User: Which surface of L-threonylcarbamoyladenylate synthase, from Mycoplasmatota, does this 65-residue minibinder cover?

Target sequence: MEIYEIFHIEKIAFLLKKNYACILETDTQLGLISHDANLLYELKKRPQIKKIVTFVSDKNAVKTDHQLFLELTKKFWPGALTLILDGISYRMPDHKQLLKILHKTGPIFSTSANLHGEKPFNKVIDYQTVSHFQNYRNRLFLVNGCAKTRLPSTVFNVNNGIISRKGLLYHELIAFLNLMKIKYVYQEK

Starting binder: MNEDKISGKDFKKIVKFIRKQKKIYKKSPNANFYFSLFVLRYGDKLTPKQIKVYKKYFIKFYKEQ

Predicted structure:
């Protein structure tokens, strides 16, 4: 698989605009991103449709009148809080170079870099050893880097108050929700 | 044969859904992104062959806009 550096913004954005997928560092764990969700499902072998997140480049990237969503993006974005609004998961990653890429590509789908049921690698380069990904080398490239955190983002649904994942910003989120007198429940997955 | 074509009714649903989605996002991504959103919402009712056929018709329509 071809490998680039995170500062090759124009090349990375160009390939993503041609519907390539890539594995790269984010502000949390390694991501697998593409405009083509079907390609992401093929790469993961067993797609989990509900675990796809839309990465955005701006706090106001999603036009909505949903006040809780707007307050949470104002408070926590960019950052490790994933918000579900009307069945779609959104996050603005806190990663300067990734945001520059996203500014050029527009919103893009993201999922975890590991194959379904396998533990993730910490370094992007180690995904060169995955034979399944090598079969996609004409549609998948690598951006050298490493995972920045051990924990993933927290996931919160603004429509129904369900926290589906406790990750980074979890305690900050519940402190904010308690202050705003917003009801929530944790449903472990 | 019907699996190799899209009905006018089904195509109108795709176009209506995507026009609504384009109003939500401040920055307009490419056609594959919008079609993928449609598949995420409605794809559990479609076969892989139908998804491939629907994508072909949608991408052609999107380019002609």

Model: The site spans strand residues of the target, including Thr54, Ile88, Tyr90, Ile108 and Phe109, and loop residues such as His35, Lys63, Asp86 and Pro107. All structures and outcomes here are computed by a structure prediction model rather than measured, so real binding may differ.

User: What do I24V, Y25L and L40Q do in the first trial?

Model: Together they far outperform the start in silico. The starting binder has no reliable placement, whereas this one settles onto the target. Val24, in helix 1, forms a backbone-to-backbone hydrogen bond with target Lys63. Leu25, in the following loop, rests on target Pro107, and Gln40, in helix 2, meets target Ile52. No single mutation can take the credit, and all three enter the working design.

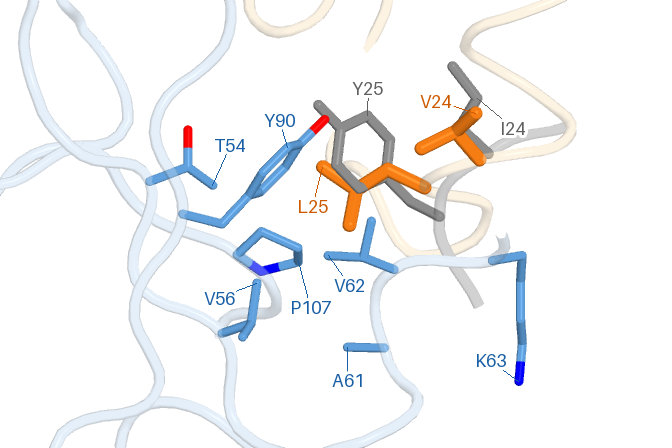
Y25L and I24V, with old side chains in gray, new ones in orange and target residues, including Lys63, Tyr90 and Pro107, in blue. Throughout, dashed lines are the polar contacts of just the one model drawn; a bond that most other predictions lack is treated as absent in the text.

User: What about V24E, F33W and D44M?

Model: They are expected to hurt badly and are dropped. The binder loses its defined position, in which Val24 bonds to target Lys63 and Phe33, in helix 2, nestles among target His35, Thr54, Pro107, Ile108 and Phe109. Binder Asp44 has no stable contact to lose. The larger ring or the new charge may be responsible.

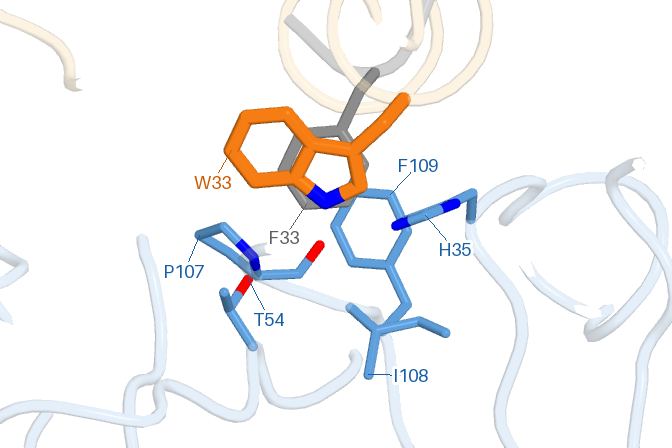
F33W beside target His35, Pro107 and Phe109.

User: How do P29N and R41K fare?

Model: This pair outperforms the working design in silico and is carried forward. In helix 2, Lys41 keeps the arginine's hydrogen bond to the backbone of target Asp86, though not its packing. Binder positions 29 and 33 lose contact with target His35, while binder Lys27 now lies against it and hydrogen bonds to both it and the backbone of target Thr105. Removing the rigid proline may let the loop rearrange.

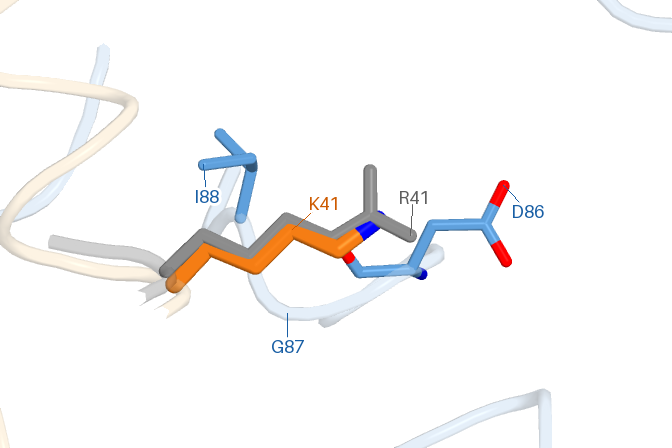
R41K near target Asp86, Gly87 and Ile88.

User: And L37T with Q40H?

Model: That variant underperforms by a wide margin in silico and cannot be placed with confidence. Leu37, in helix 2, normally sits against target Ile88 and Phe109, while binder Gln40 now only grazes the surface. A short, polar threonine probably covers those hydrophobic residues poorly, although the histidine may contribute.

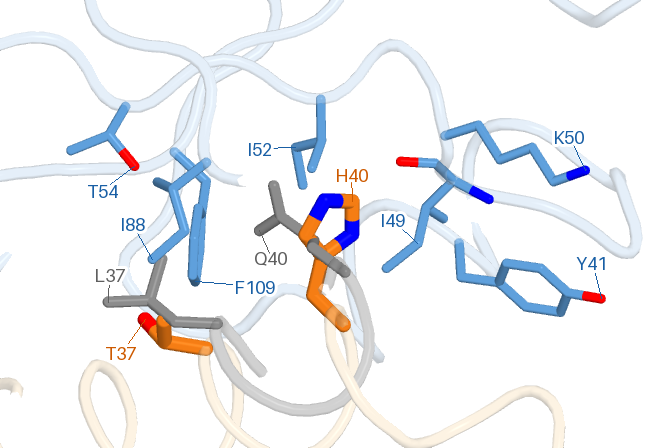
Q40H and L37T with target Ile52, Ile88 and Phe109.

User: What happens with K27R and F33W?

Model: They are expected to hurt. Binder Arg27 retains the contacts with target His35 and Thr105 but lacks the lysine's hydrogen bond to the backbone of target Pro107. Binder Trp33 touches target His35, Thr54 and Ile108 as well as Pro107 and Phe109. Reaching more residues need not mean fitting better, and the working design stays as it is.

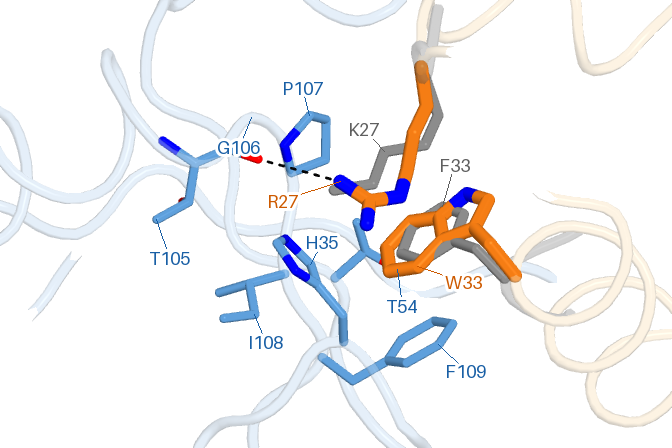
F33W and K27R with target His35, Thr105, Pro107 and Phe109.

User: What comes of L25S, F33N and L37F?

Model: They underperform severely in silico, leaving no dependable binding pose. In the working design, Leu25 covers target Ala61, Tyr90 and Pro107, Phe33 covers target Pro107 and Phe109, and Leu37 covers target Ile88 and Phe109. Serine and asparagine likely strip away much of this nonpolar contact, and phenylalanine may not fit the leucine's space.

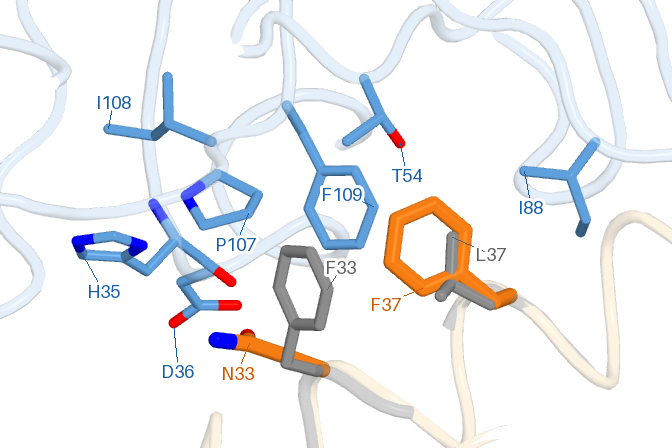
F33N and L37F, laid onto the working design's pose, with target Ile88, Pro107 and Phe109.

User: How about L25I and G43I?

Model: These are expected to hurt greatly. Binder Ile25 still meets target Tyr90 and Pro107 but misses Ala61, and loop position 43 loses a faint touch on target Ile49. The hydrogen bonds from binder Gln21 to target Tyr90 and from binder Lys27 to target His35 also vanish. Isoleucine branches close to the backbone, which could strain either loop, especially where it replaces glycine.

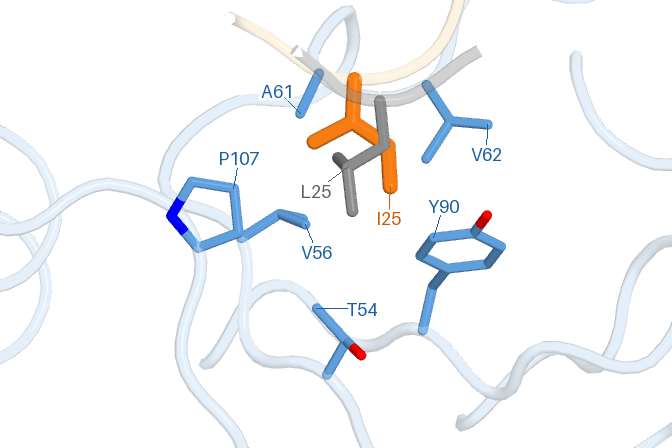
L25I beside target Ala61, Tyr90 and Pro107.

User: What does V24Q do alone?

Model: It underperforms in silico. The backbone bond to target Lys63 survives, binder Asn30 gains a hydrogen bond to target Asn19, and binder Phe33 reaches target His35. However, binder Gln21 and Lys27 let go of target Tyr90 and His35, respectively. The compact valine may hold the end of helix 1 in a position that suits its neighbors.

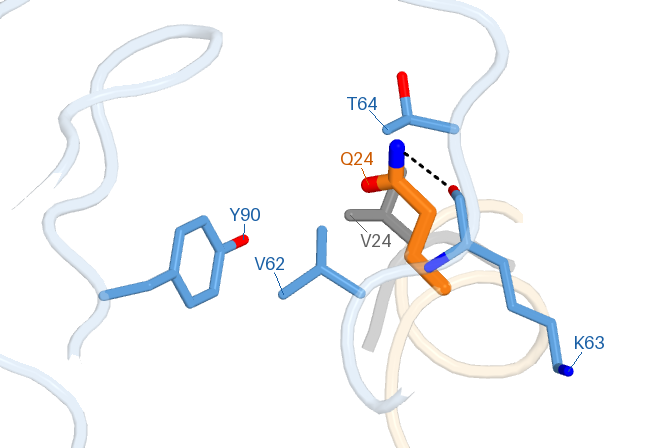
V24Q near target Val62, Lys63 and Tyr90.

User: And K41E alone?

Model: The charge reversal is expected to hurt. Binder Glu41 makes a salt bridge with target Lys51, but cannot donate the lysine's hydrogen bond to the backbone of target Asp86. Although binder Ser28 and Asn30 gain contacts, the bonds from Gln21 to target Tyr90 and from Lys27 to target His35 disappear again. The new salt bridge apparently does not repay those losses.

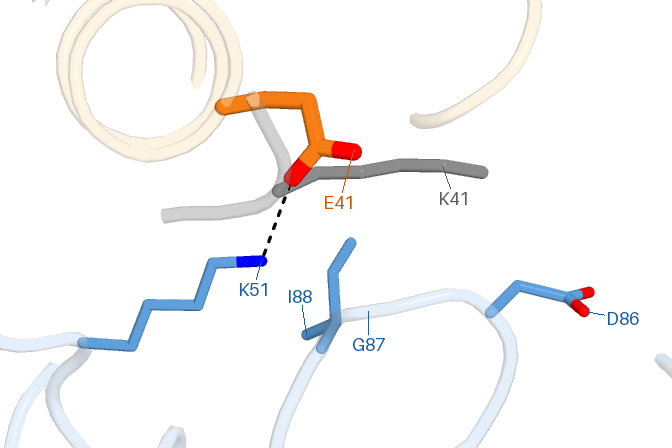
K41E with target Lys51 and Asp86.

User: What is the result of Q21V, V24Y and K41Y?

Model: In silico, the trio underperforms heavily. Binder Val21 has no polar side chain to bond with target Tyr90, and binder Tyr41 trades the bond to target Asp86 for contact with Ile88. Binder Tyr24 keeps its backbone bond, but Lys27 releases target His35 and Thr105. The added packing seems a poor substitute for these polar links.

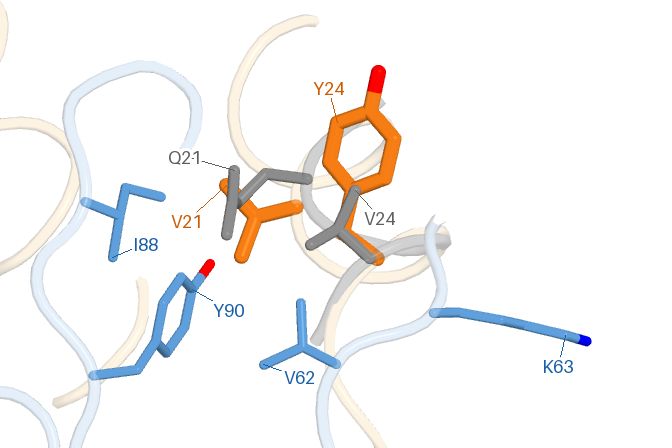
V24Y and Q21V with target Lys63, Ile88 and Tyr90.

User: How does S36A fare?

Model: It is expected to help, and it joins the working design. Both serine and alanine at this helix 2 position lie against target Phe109, so the contacts alone do not explain the gain. Plausibly, alanine stabilizes the helix and avoids burying a hydroxyl against a nonpolar ring.

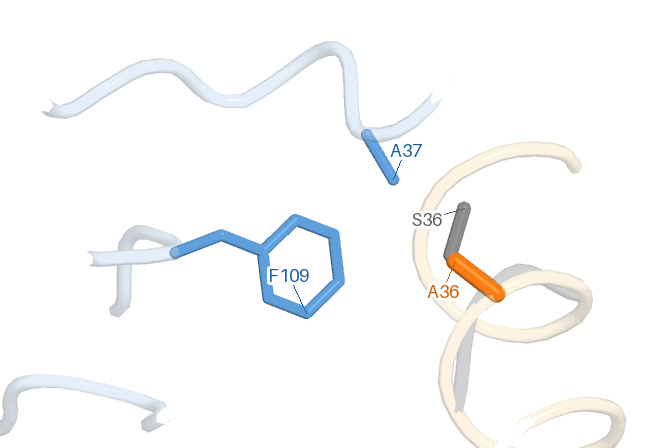
S36A beside target Ala37 and Phe109.

User: What about Q21Y, V24D and K55H?

Model: This set underperforms in silico, and the binder shifts on the target. Its Tyr21 only brushes target Tyr90, Asp24 swaps the backbone bond with target Lys63 for a salt bridge, and His55, in helix 3, loses a marginal contact with target Asn38. Binder Lys20 picks up the Lys63 backbone, but Phe17, Leu25 and Lys27 leave target Ile88, Pro107 and Thr105, respectively. The new arrangement appears to cost more than it gains.

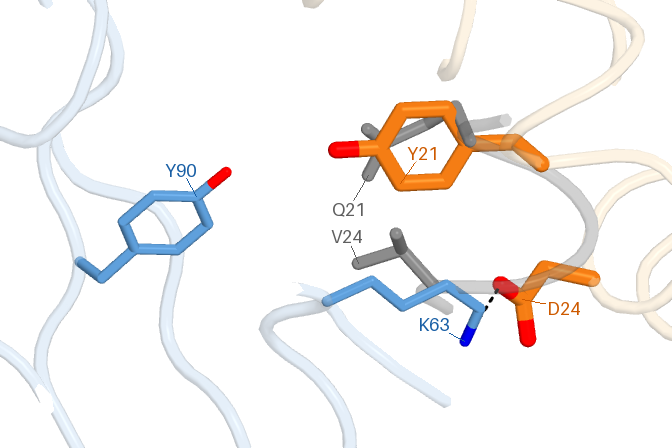
V24D and Q21Y with target Lys63 and Tyr90, the old binder laid onto the new pose.

User: What do L25F and F33W do?

Model: They are expected to hurt substantially. Binder Phe25 adds target Thr54 and Tyr90 to its contact with Pro107, while binder Trp33 gains target His35 and Thr54 but loses Ile108. The hydrogen bonds to target Tyr90 and Thr105 break. Both larger rings reach the same spot, so crowding is a reasonable guess.

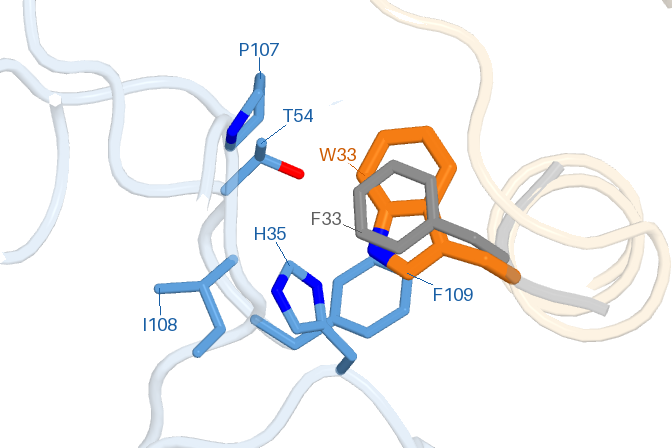
F33W among target His35, Thr54, Pro107, Ile108 and Phe109.

User: And Q21S with D44E?

Model: The pair underperforms sharply in silico. Binder Ser21 loses the bond to target Tyr90, probably because it is too short, and Glu44, in a loop, only skims target Lys51. Binder Val24 gains contact with target Val62, but Phe17 comes off target Ile88 and Lys27 off target Thr105.

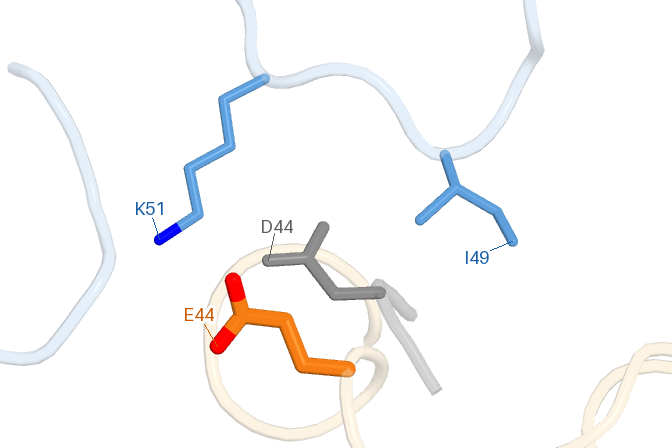
D44E near target Ile49 and Lys51.

User: What happens with S7T and L46Y?

Model: They are expected to hurt a great deal. Neither loop position holds a lasting contact with the target before or after, so direct contacts offer no explanation. Elsewhere, binder Val24 and Asn30 gain contacts while Phe17 and Lys27 lose target Ile88 and Thr105. A change in the binder's own fold might be reaching the interface.

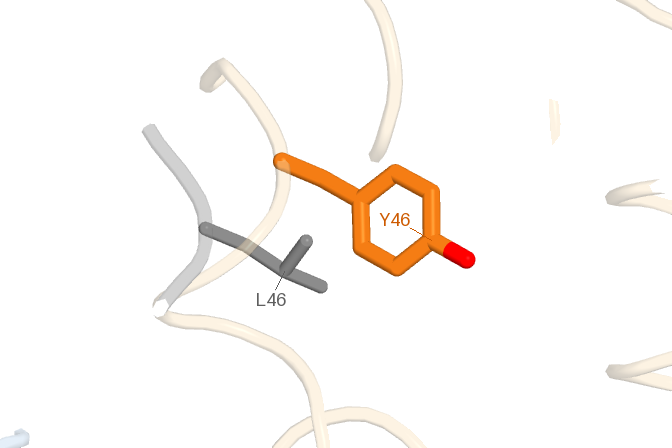
L46Y, with no target residue close enough to draw.

User: What does K13L do?

Model: It performs about the same in silico. Neither lysine nor leucine at this helix 1 position consistently touches the target, and the working design keeps Lys13.

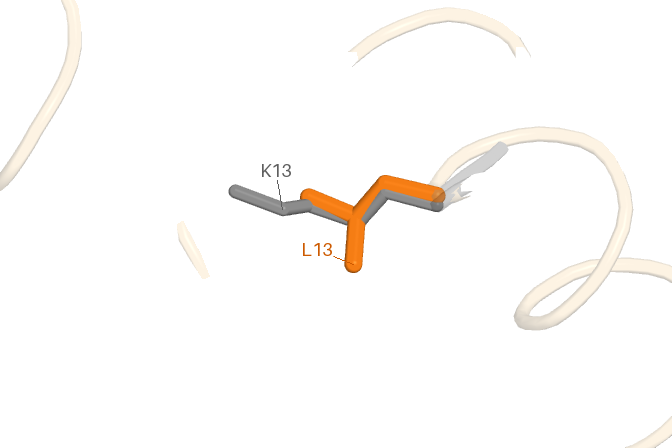
K13L, with no target residue near enough to show.

User: Which design is best overall?

Model: The one carrying I24V, Y25L, P29N, S36A, L40Q and R41K. It far outperforms the start in silico, and its interface is predicted with confidence.

Final binder: MNEDKISGKDFKKIVKFIRKQKKVLKKSNNANFYFALFVQKYGDKLTPKQIKVYKKYFIKFYKEQ

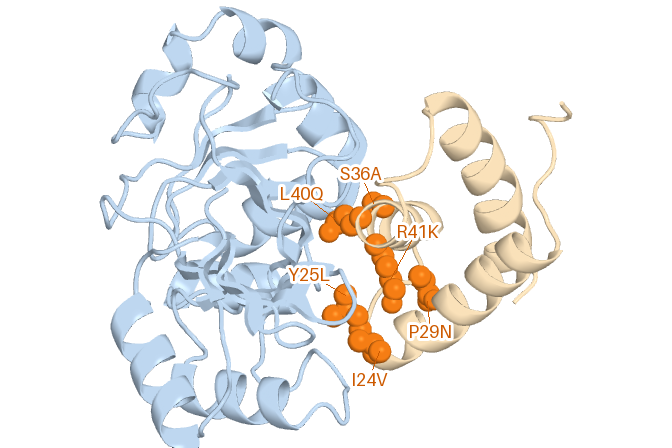
The whole final complex, with the target in pale blue, the binder in pale orange and side chains that differ from the start as orange spheres.

User: So what does this target want from a binder?

Model: The predictions favor a closely fitted hydrophobic center. Binder Phe33 lies on target Pro107, Ile108 and Phe109, Leu37 on target Ile88 and Phe109, Leu25 on target Pro107, and Phe17 on target Ile88. At binder position 36, facing target Phe109, alanine is preferred to serine.

Around that center, they favor polar links, several of them to the target's backbone. Binder Gln21 reaches target Tyr90, a compact Val24 pairs its backbone with target Lys63, and Lys27 bonds to target Thr105. Target Asp86 takes a backbone hydrogen bond from binder Lys41 and a salt bridge from binder Lys20.

Single mutations argue against glutamine at binder position 24 and glutamate at 41. With less certainty, because the mutations come in groups, the predictions also disfavor tryptophan at 33, polar residues at 25, 33 or 37, and replacing Gln21. Even positions away from the interface deserve care, and the predictions favor keeping the existing hydrogen bonds over trading them for extra bulk or a new salt bridge.